The site on ClpS, an adapter protein of the ATP-dependent Clp protease from the Bacteroidota/Chlorobiota group, is a largely helical surface where nonpolar side chains sit among acids and amides. An antibody Fv must cover the former while leaving the latter with water or a polar partner. Nothing here is assayed: structures and binding effects alike are model predictions.

Target: MSVIEKTQEIAEVEELLVDQFDLMLYNDDVNTFDHVINQLVKYCDHNVIQAEQCAYIVHHNGKCQVKHGEYDKLKPICEALLEKGLSAKIE

Starting Fv: VH: QVQLVESGPEMRKPGESLKISCKTSGYNLKDYPIAWVRQLPGKGLQWMGIIFYQRSFKRYHPSVQGHVTMSTDSSLTTAYLQWSSLKASDTGIYYCAREDIEEQLPVGLDSWGQGTLVTVSS VL: DIQLTQSPDSLAVSLGERATINCKSSQSLLLEDLKIQRLAWYQHKSGQPPKLLFFWGSTRASGVSDRFSGSGSGTDFTLTIDNLQAEDVALYYCQHSYMYLYNFGQGTKLEIK

Co-folded model of the target and the binder:
């Protein structure tokens, strides 16, 4: 088993043992679709397809999960989205 | 090689149901969305909608929302376009097409079916 | 909803000359972070399915002749066909790729004068 494979296996186990959270984006009346798409690509590691789908879902369903992970990893991303005027929340 | 093969021509009366198919090969519907585009008599190309396997996402053009249903089979090899009640104004040619994705960016409709002629008349 | 308006609706051009087709969008198609123009061009010949010519405004699709070029940005786009050949007779469409409502322009008919 390579170092890379062992590292991935350990990371998978850690994920199962650590509390996991959802970074949520909520609809607002202010931001354009392009603004939302750009921030999701930049901060949430979305490709354009994911970002466009999330922007559409937020607009029509009121909210969309944009990332999942550990609180400490999500917190700086959530703060960046808030600074850009998006309605982000960790749940 | 990527290939989309549509079902053959259909003749129907108004009010009848119809389901046409688009069989794909050379790729997996899981990885690339399928769109439907139609051409009505004397008109240009008209976007009908797009369906993605991911998130079971689909979006219809408002002019066909509630009138047609887009779907795929469980083996992810065939896409379908379905009417529960056809109208004479549905007469036209219906294309399925794949939206290509290169390096996680959408490219455009790079592969097309041959088109299905649908004729709806009394 | 984004509207695409092509001009002209039809044109006739002599063999060997240049054809120019314009497409105007009601709003910018530029995705600024990636610098991508969400605009594609298609050729539709009678009896055939449409064929992708350009995507991202100016990127040539596979198998498209060097005589064709796509240009423009934001709201104004141009398809140019140099050294017009008889096989270029077709309908030409622009299409945007904004938010899964990928409307086409109304089309431009190209004929040999």

Numbering runs sequentially along each chain. Binder residues are marked VH or VL, and unmarked residues are the target's. Each variant is built on and compared with the reference, the best design so far.

VH K58->S / VL S97->I is predicted to improve binding greatly and becomes the reference. VH S58 grazes Y56, where the lysine had no steady contact, and VL 97 only brushes E52 before and after. Neither explains much, although a new backbone hydrogen bond from VL M99 to E52 suggests a better-seated CDR-L3.

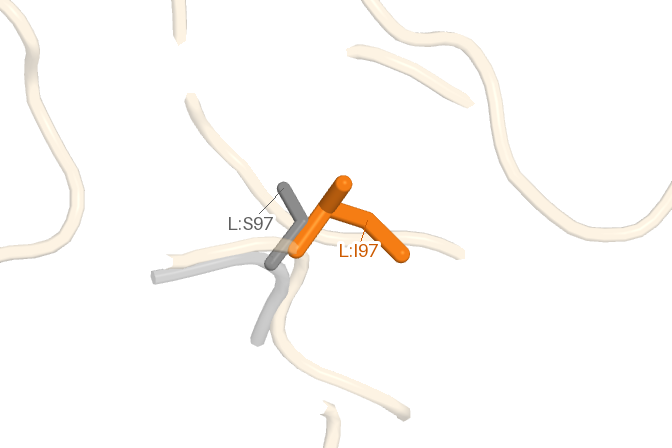
VL S97->I, with no target residue near enough to draw; close-ups show old side chains gray, new ones orange and target residues blue. Only one of the repeated predictions is pictured each time, with dashes for its possible hydrogen bonds; the discussion ignores those that don't recur across predictions.

VH R59->L / VL Y98->R is a far poorer predicted binder. In the reference, VH R59 lies against Y56, and VL Y98 skims F33, D34 and E52. The variant cannot be placed reliably, so the damage cannot be traced to either swap.

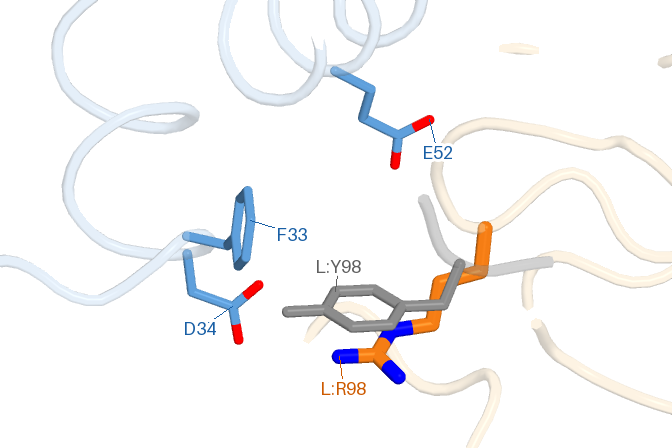
VL Y98->R with target F33, D34 and E52.

With VH R59->L / VH P106->V, predicted affinity decreases sharply. VH P106 rests on V48 and I49 in the reference, and valine would free the CDR-H3 backbone that proline constrains. Again no dependable pose emerges, and the shared loss of VH R59 is a suspect.

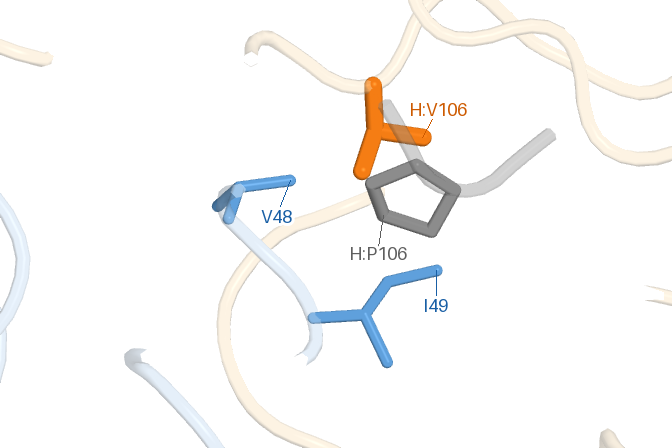
VH P106->V with target V48 and I49.

VH R55->A / VH Q104->Y is predicted to be very harmful. The arginine touches Q53 and I57 and hydrogen-bonds to Q53 and the Q65 backbone, whereas alanine scarcely reaches Q53. VH Y104 still meets N47 but lacks the glutamine's backbone hydrogen bond with V48. Either loss could matter.

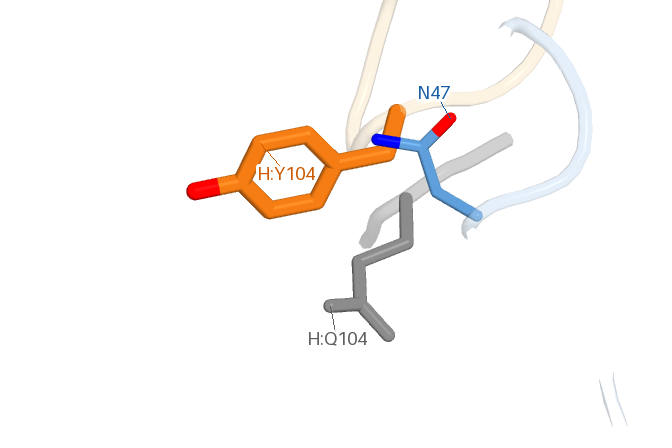
VH Q104->Y with target N47.

VL L34->A / VL R38->K is expected to be a much weaker binder, with no trustworthy pose. The leucine only grazes V41 and V48, while the arginine forms a salt bridge with D34. Lysine keeps the charge but may lack the reach and hydrogen-bond geometry of the guanidinium group.

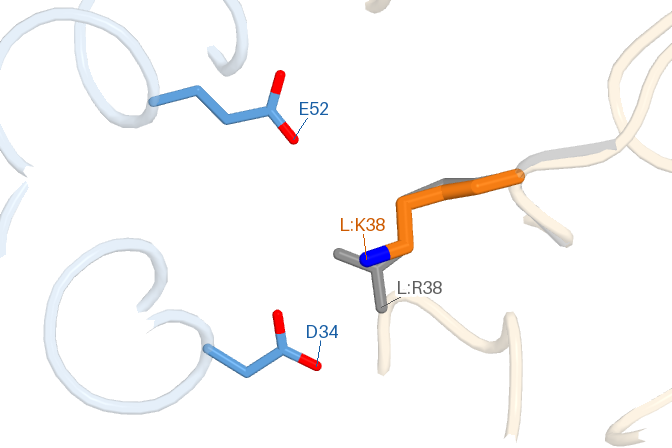
VL R38->K with target D34 and E52, the variant overlaid on the earlier pose.

VH R59->M / VL L31->I is predicted to impair binding severely. The original residues cover Y56 and the I37/V48 patch, respectively, and the variant's placement is uncertain. Methionine mimics arginine's flexible stem but not its charged tip, which can interact favorably with an aromatic ring.

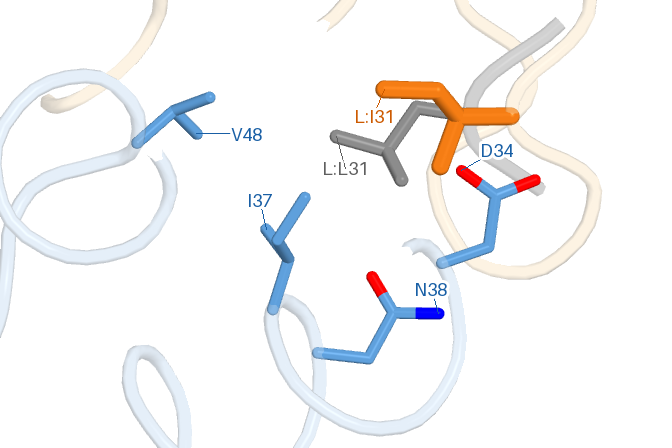
VL L31->I with target D34, I37, N38 and V48.

VH L105->A / VL L31->I is predicted to be harmless, without a gain, so the reference stays. VH A105 still touches V48, and VL I31 keeps V48 while trading I37 for V41. Tolerance of this isoleucine points to VH R59->M as the likelier culprit in the preceding variant.

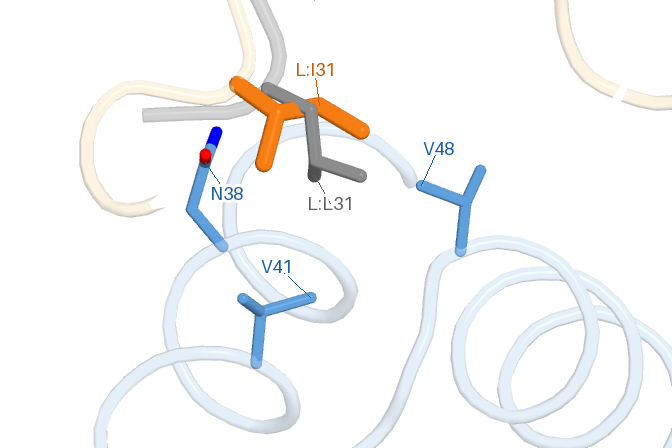
VL L31->I with target N38, V41 and V48, the old binder overlaid on the new pose.

Predicted affinity decreases steeply for VH R59->W / VL M99->L. Tryptophan covers Y56 and adds Q53, so contact with Y56 alone seems insufficient. VL L99 retains F33 and the backbone bond to E52 but loses methionine's packing against E52, A55 and Y56.

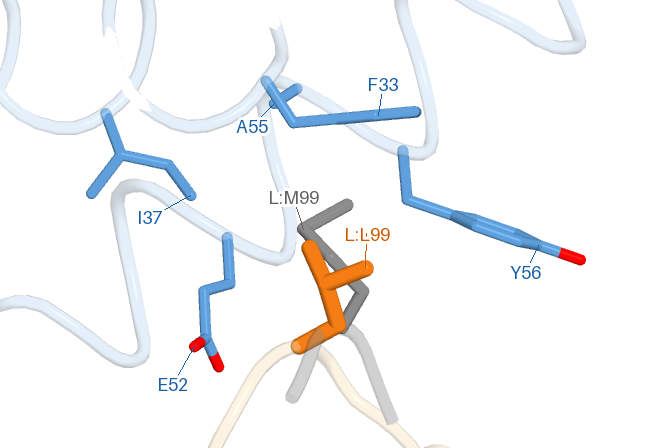
VL M99->L with target F33, I37, E52, A55 and Y56.

VH Q104->K / VL M99->L / VL Y100->L is a better predicted binder and becomes the reference. VH K104 adds a salt bridge to D45 in a target loop while keeping the N47 contact and V48 backbone bond, a plausible source of the gain. VL L99 lies against F33 and E52; VL L100 keeps E52 and Q53 but gives up tyrosine's hydrogen bond to the I49 backbone. The presence of VL L99 here casts suspicion on VH W59 in the previous variant.

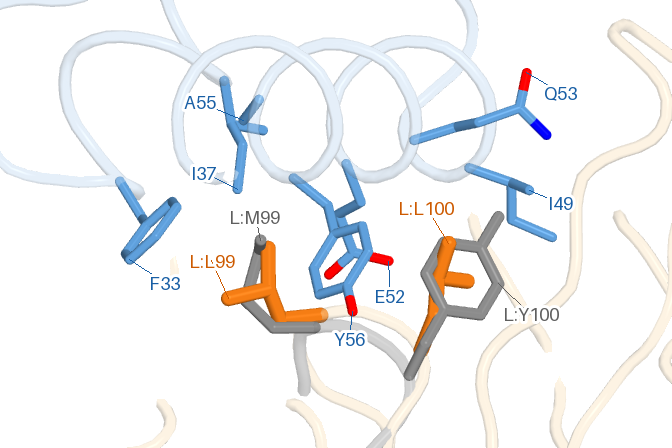
VL M99->L / VL Y100->L with target F33, I37, I49, E52, Q53, A55 and Y56.

VH Q54->E / VH R55->Y / VL L100->P leaves predicted affinity about level and is not kept. VH 54 loses its faint touch on Q53, and VL P100 leaves E52 and Q53, merely brushing Y56. VH Y55 exchanges the Q65 backbone bond for packing and hydrogen bonding with Q50, which may compensate.

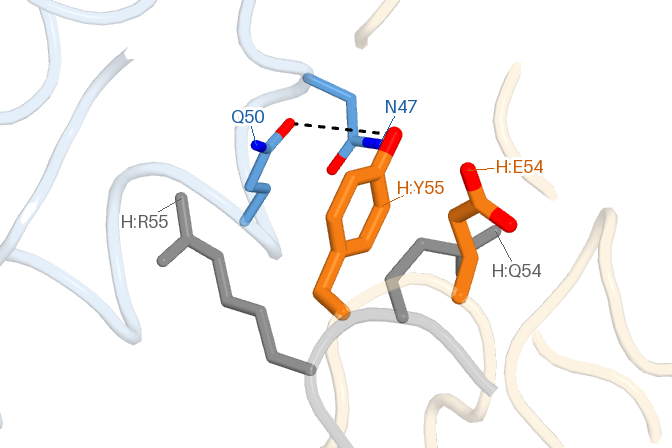
VH R55->Y / VH Q54->E with target N47 and Q50, the old binder overlaid on the new pose.

VH K104->H / VL Y98->S is expected to be a weaker binder. Histidine, shorter and mostly neutral, preserves the N47 and V48 contacts but loses the D45 salt bridge. Serine also drops tyrosine's light contacts with F33 and D34, so the case for a positive charge remains an inference.

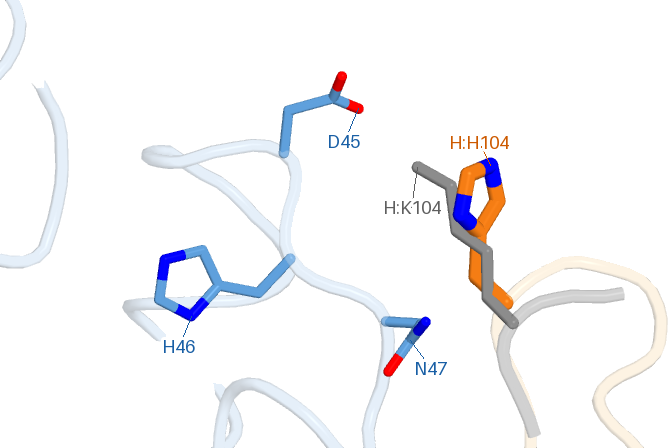
VH K104->H with target D45, H46 and N47.

Predicted binding is essentially unchanged by VH F52->L / VH P106->Y, and the reference stands. VH L52 holds I49 and adds Q53, while VH Y106 only skims the V48 and I49 that proline covered. Neither original ring appears indispensable.

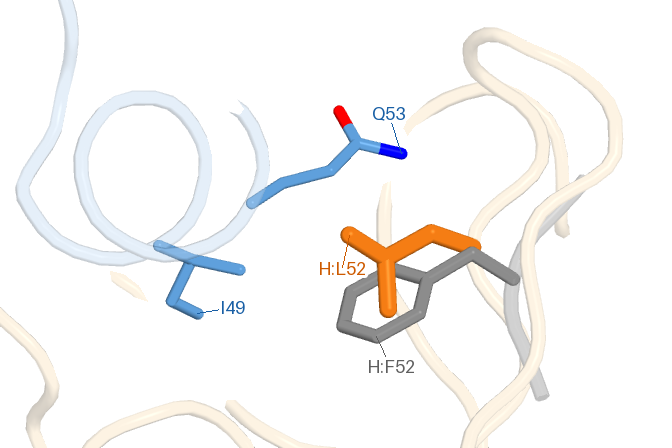
VH F52->L with target I49 and Q53.

VL D33->T / VL L99->I is predicted to be strongly harmful. Threonine adds a hydrogen bond to its contact with N38, but removes a negative charge. Isoleucine keeps F33 and the E52 backbone bond while shifting its packing from E52 to Y56. Branching near the backbone may strain either loop, though the contacts do not explain so large a drop.

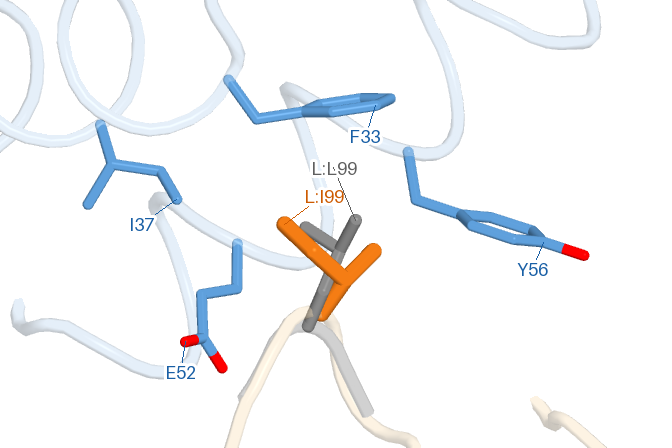
VL L99->I with target F33, I37, E52 and Y56.

VH R55->F / VH P106->A / VL L31->F is predicted to be neutral and is set aside. VH F55 leaves the Q65 backbone to lie against Q50, and VH A106 keeps I49 but loses V48. VL F31 retains D34 and I37 while trading V48 for N38. An aromatic ring again seems an acceptable substitute at VH 55.

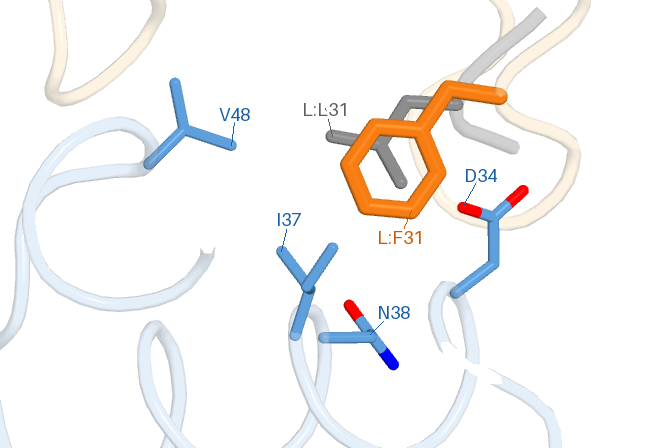
VL L31->F with target D34, I37, N38 and V48.

VH R55->G / VH E99->K is a poorer predicted binder. Glycine loses the Q65 backbone bond and makes no steady contact, consistent with VH 55 needing a sizable side chain. VH K99 meets I49 as glutamate did, but reverses the charge beside that nonpolar residue, which may also contribute.

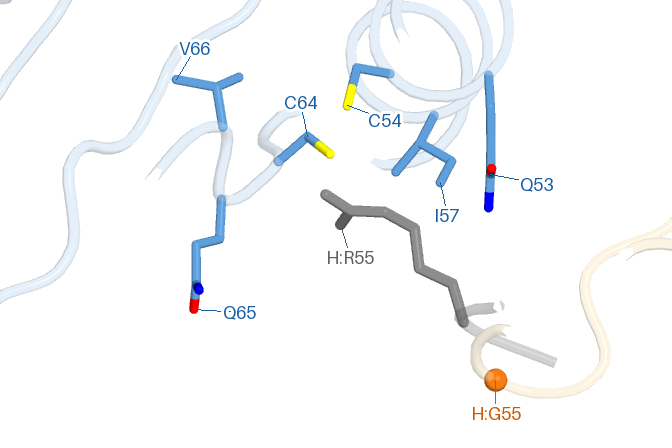
VH R55->G with target Q53, C54, I57, C64, Q65 and V66.

Predicted affinity increases with VH E99->I / VL D33->E, which becomes the reference. Isoleucine replaces a carboxylate against I49, probably a better match to its hydrocarbon surface, while the longer VL acid stays on N38. Elsewhere, VH Q54 gains a backbone hydrogen bond to Q53, VH R55 reaches C64 and VH I101 reaches N47. The two swaps' shares cannot be separated.

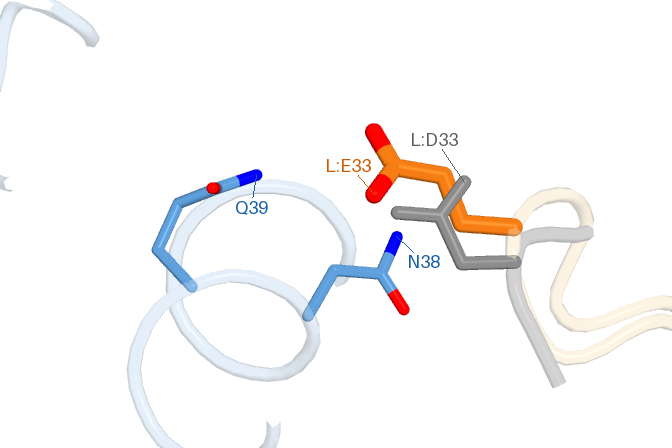
VL D33->E with target N38 and Q39.

VH L105->Y / VL L31->W is predicted to impair binding. Tyrosine sits more fully on V48 than leucine did, and tryptophan moves from D34 to I37, N38 and V48, hydrogen-bonding to N38. The added contacts do not explain the decline; two large rings near V48 may be too crowded.

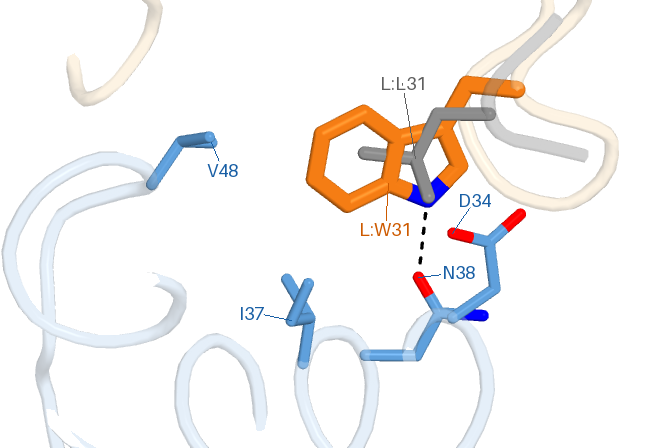
VL L31->W with target D34, I37, N38 and V48.

VH R59->W / VL E33->Q is expected to bind more weakly. The new side chains keep Y56 and N38, respectively, but both lose their charge. The VH Q54 bond to Q53 and the VH R55 contact with C64 also vanish. As in earlier variants, replacing VH R59 accompanies a predicted loss.

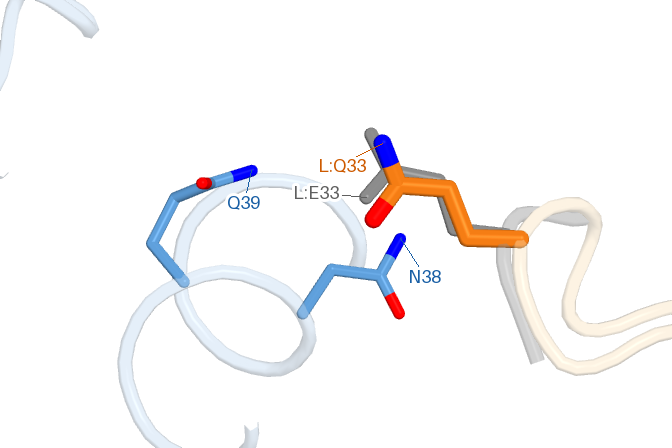
VL E33->Q with target N38 and Q39.

The best design carries VH K58->S / VH E99->I / VH Q104->K and VL D33->E / VL S97->I / VL M99->L / VL Y100->L. It is a far better predicted binder than the start, with a confidently modelled interface.

Final Fv: VH: QVQLVESGPEMRKPGESLKISCKTSGYNLKDYPIAWVRQLPGKGLQWMGIIFYQRSFSRYHPSVQGHVTMSTDSSLTTAYLQWSSLKASDTGIYYCARIDIEEKLPVGLDSWGQGTLVTVSS VL: DIQLTQSPDSLAVSLGERATINCKSSQSLLLEELKIQRLAWYQHKSGQPPKLLFFWGSTRASGVSDRFSGSGSGTDFTLTIDNLQAEDVALYYCQHIYLLLYNFGQGTKLEIK

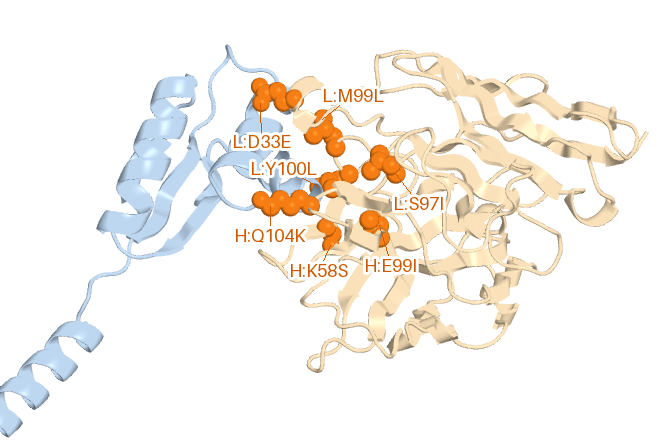
The final complex, with the target pale blue, the binder pale orange and side chains that differ from the start as orange spheres.

The predictions favor nonpolar cover at the center of this site and charged partners around it. Target V48 and I49 are met by VH F52, I99, I101 and P106, with some latitude in shape at VH 52 and 106. VL L99 covers F33 and hydrogen-bonds through its backbone to E52, while VH F57 spans Q53, Y56 and I57. Around these, the favored pairings are VH R59 on Y56, VH K104 with D45, VL R38 with D34 and an acid at VL 33 beside N38. VH 55 appears to need arginine or an aromatic ring.

Because swaps come in groups, the cautions are inferences. The best supported is to avoid replacing VH R59. The predictions also disfavor tiny residues at VH 55, removing VL Y98, isoleucine at VL 99, and large rings at VL 31 and VH 105 together, however many contacts they add.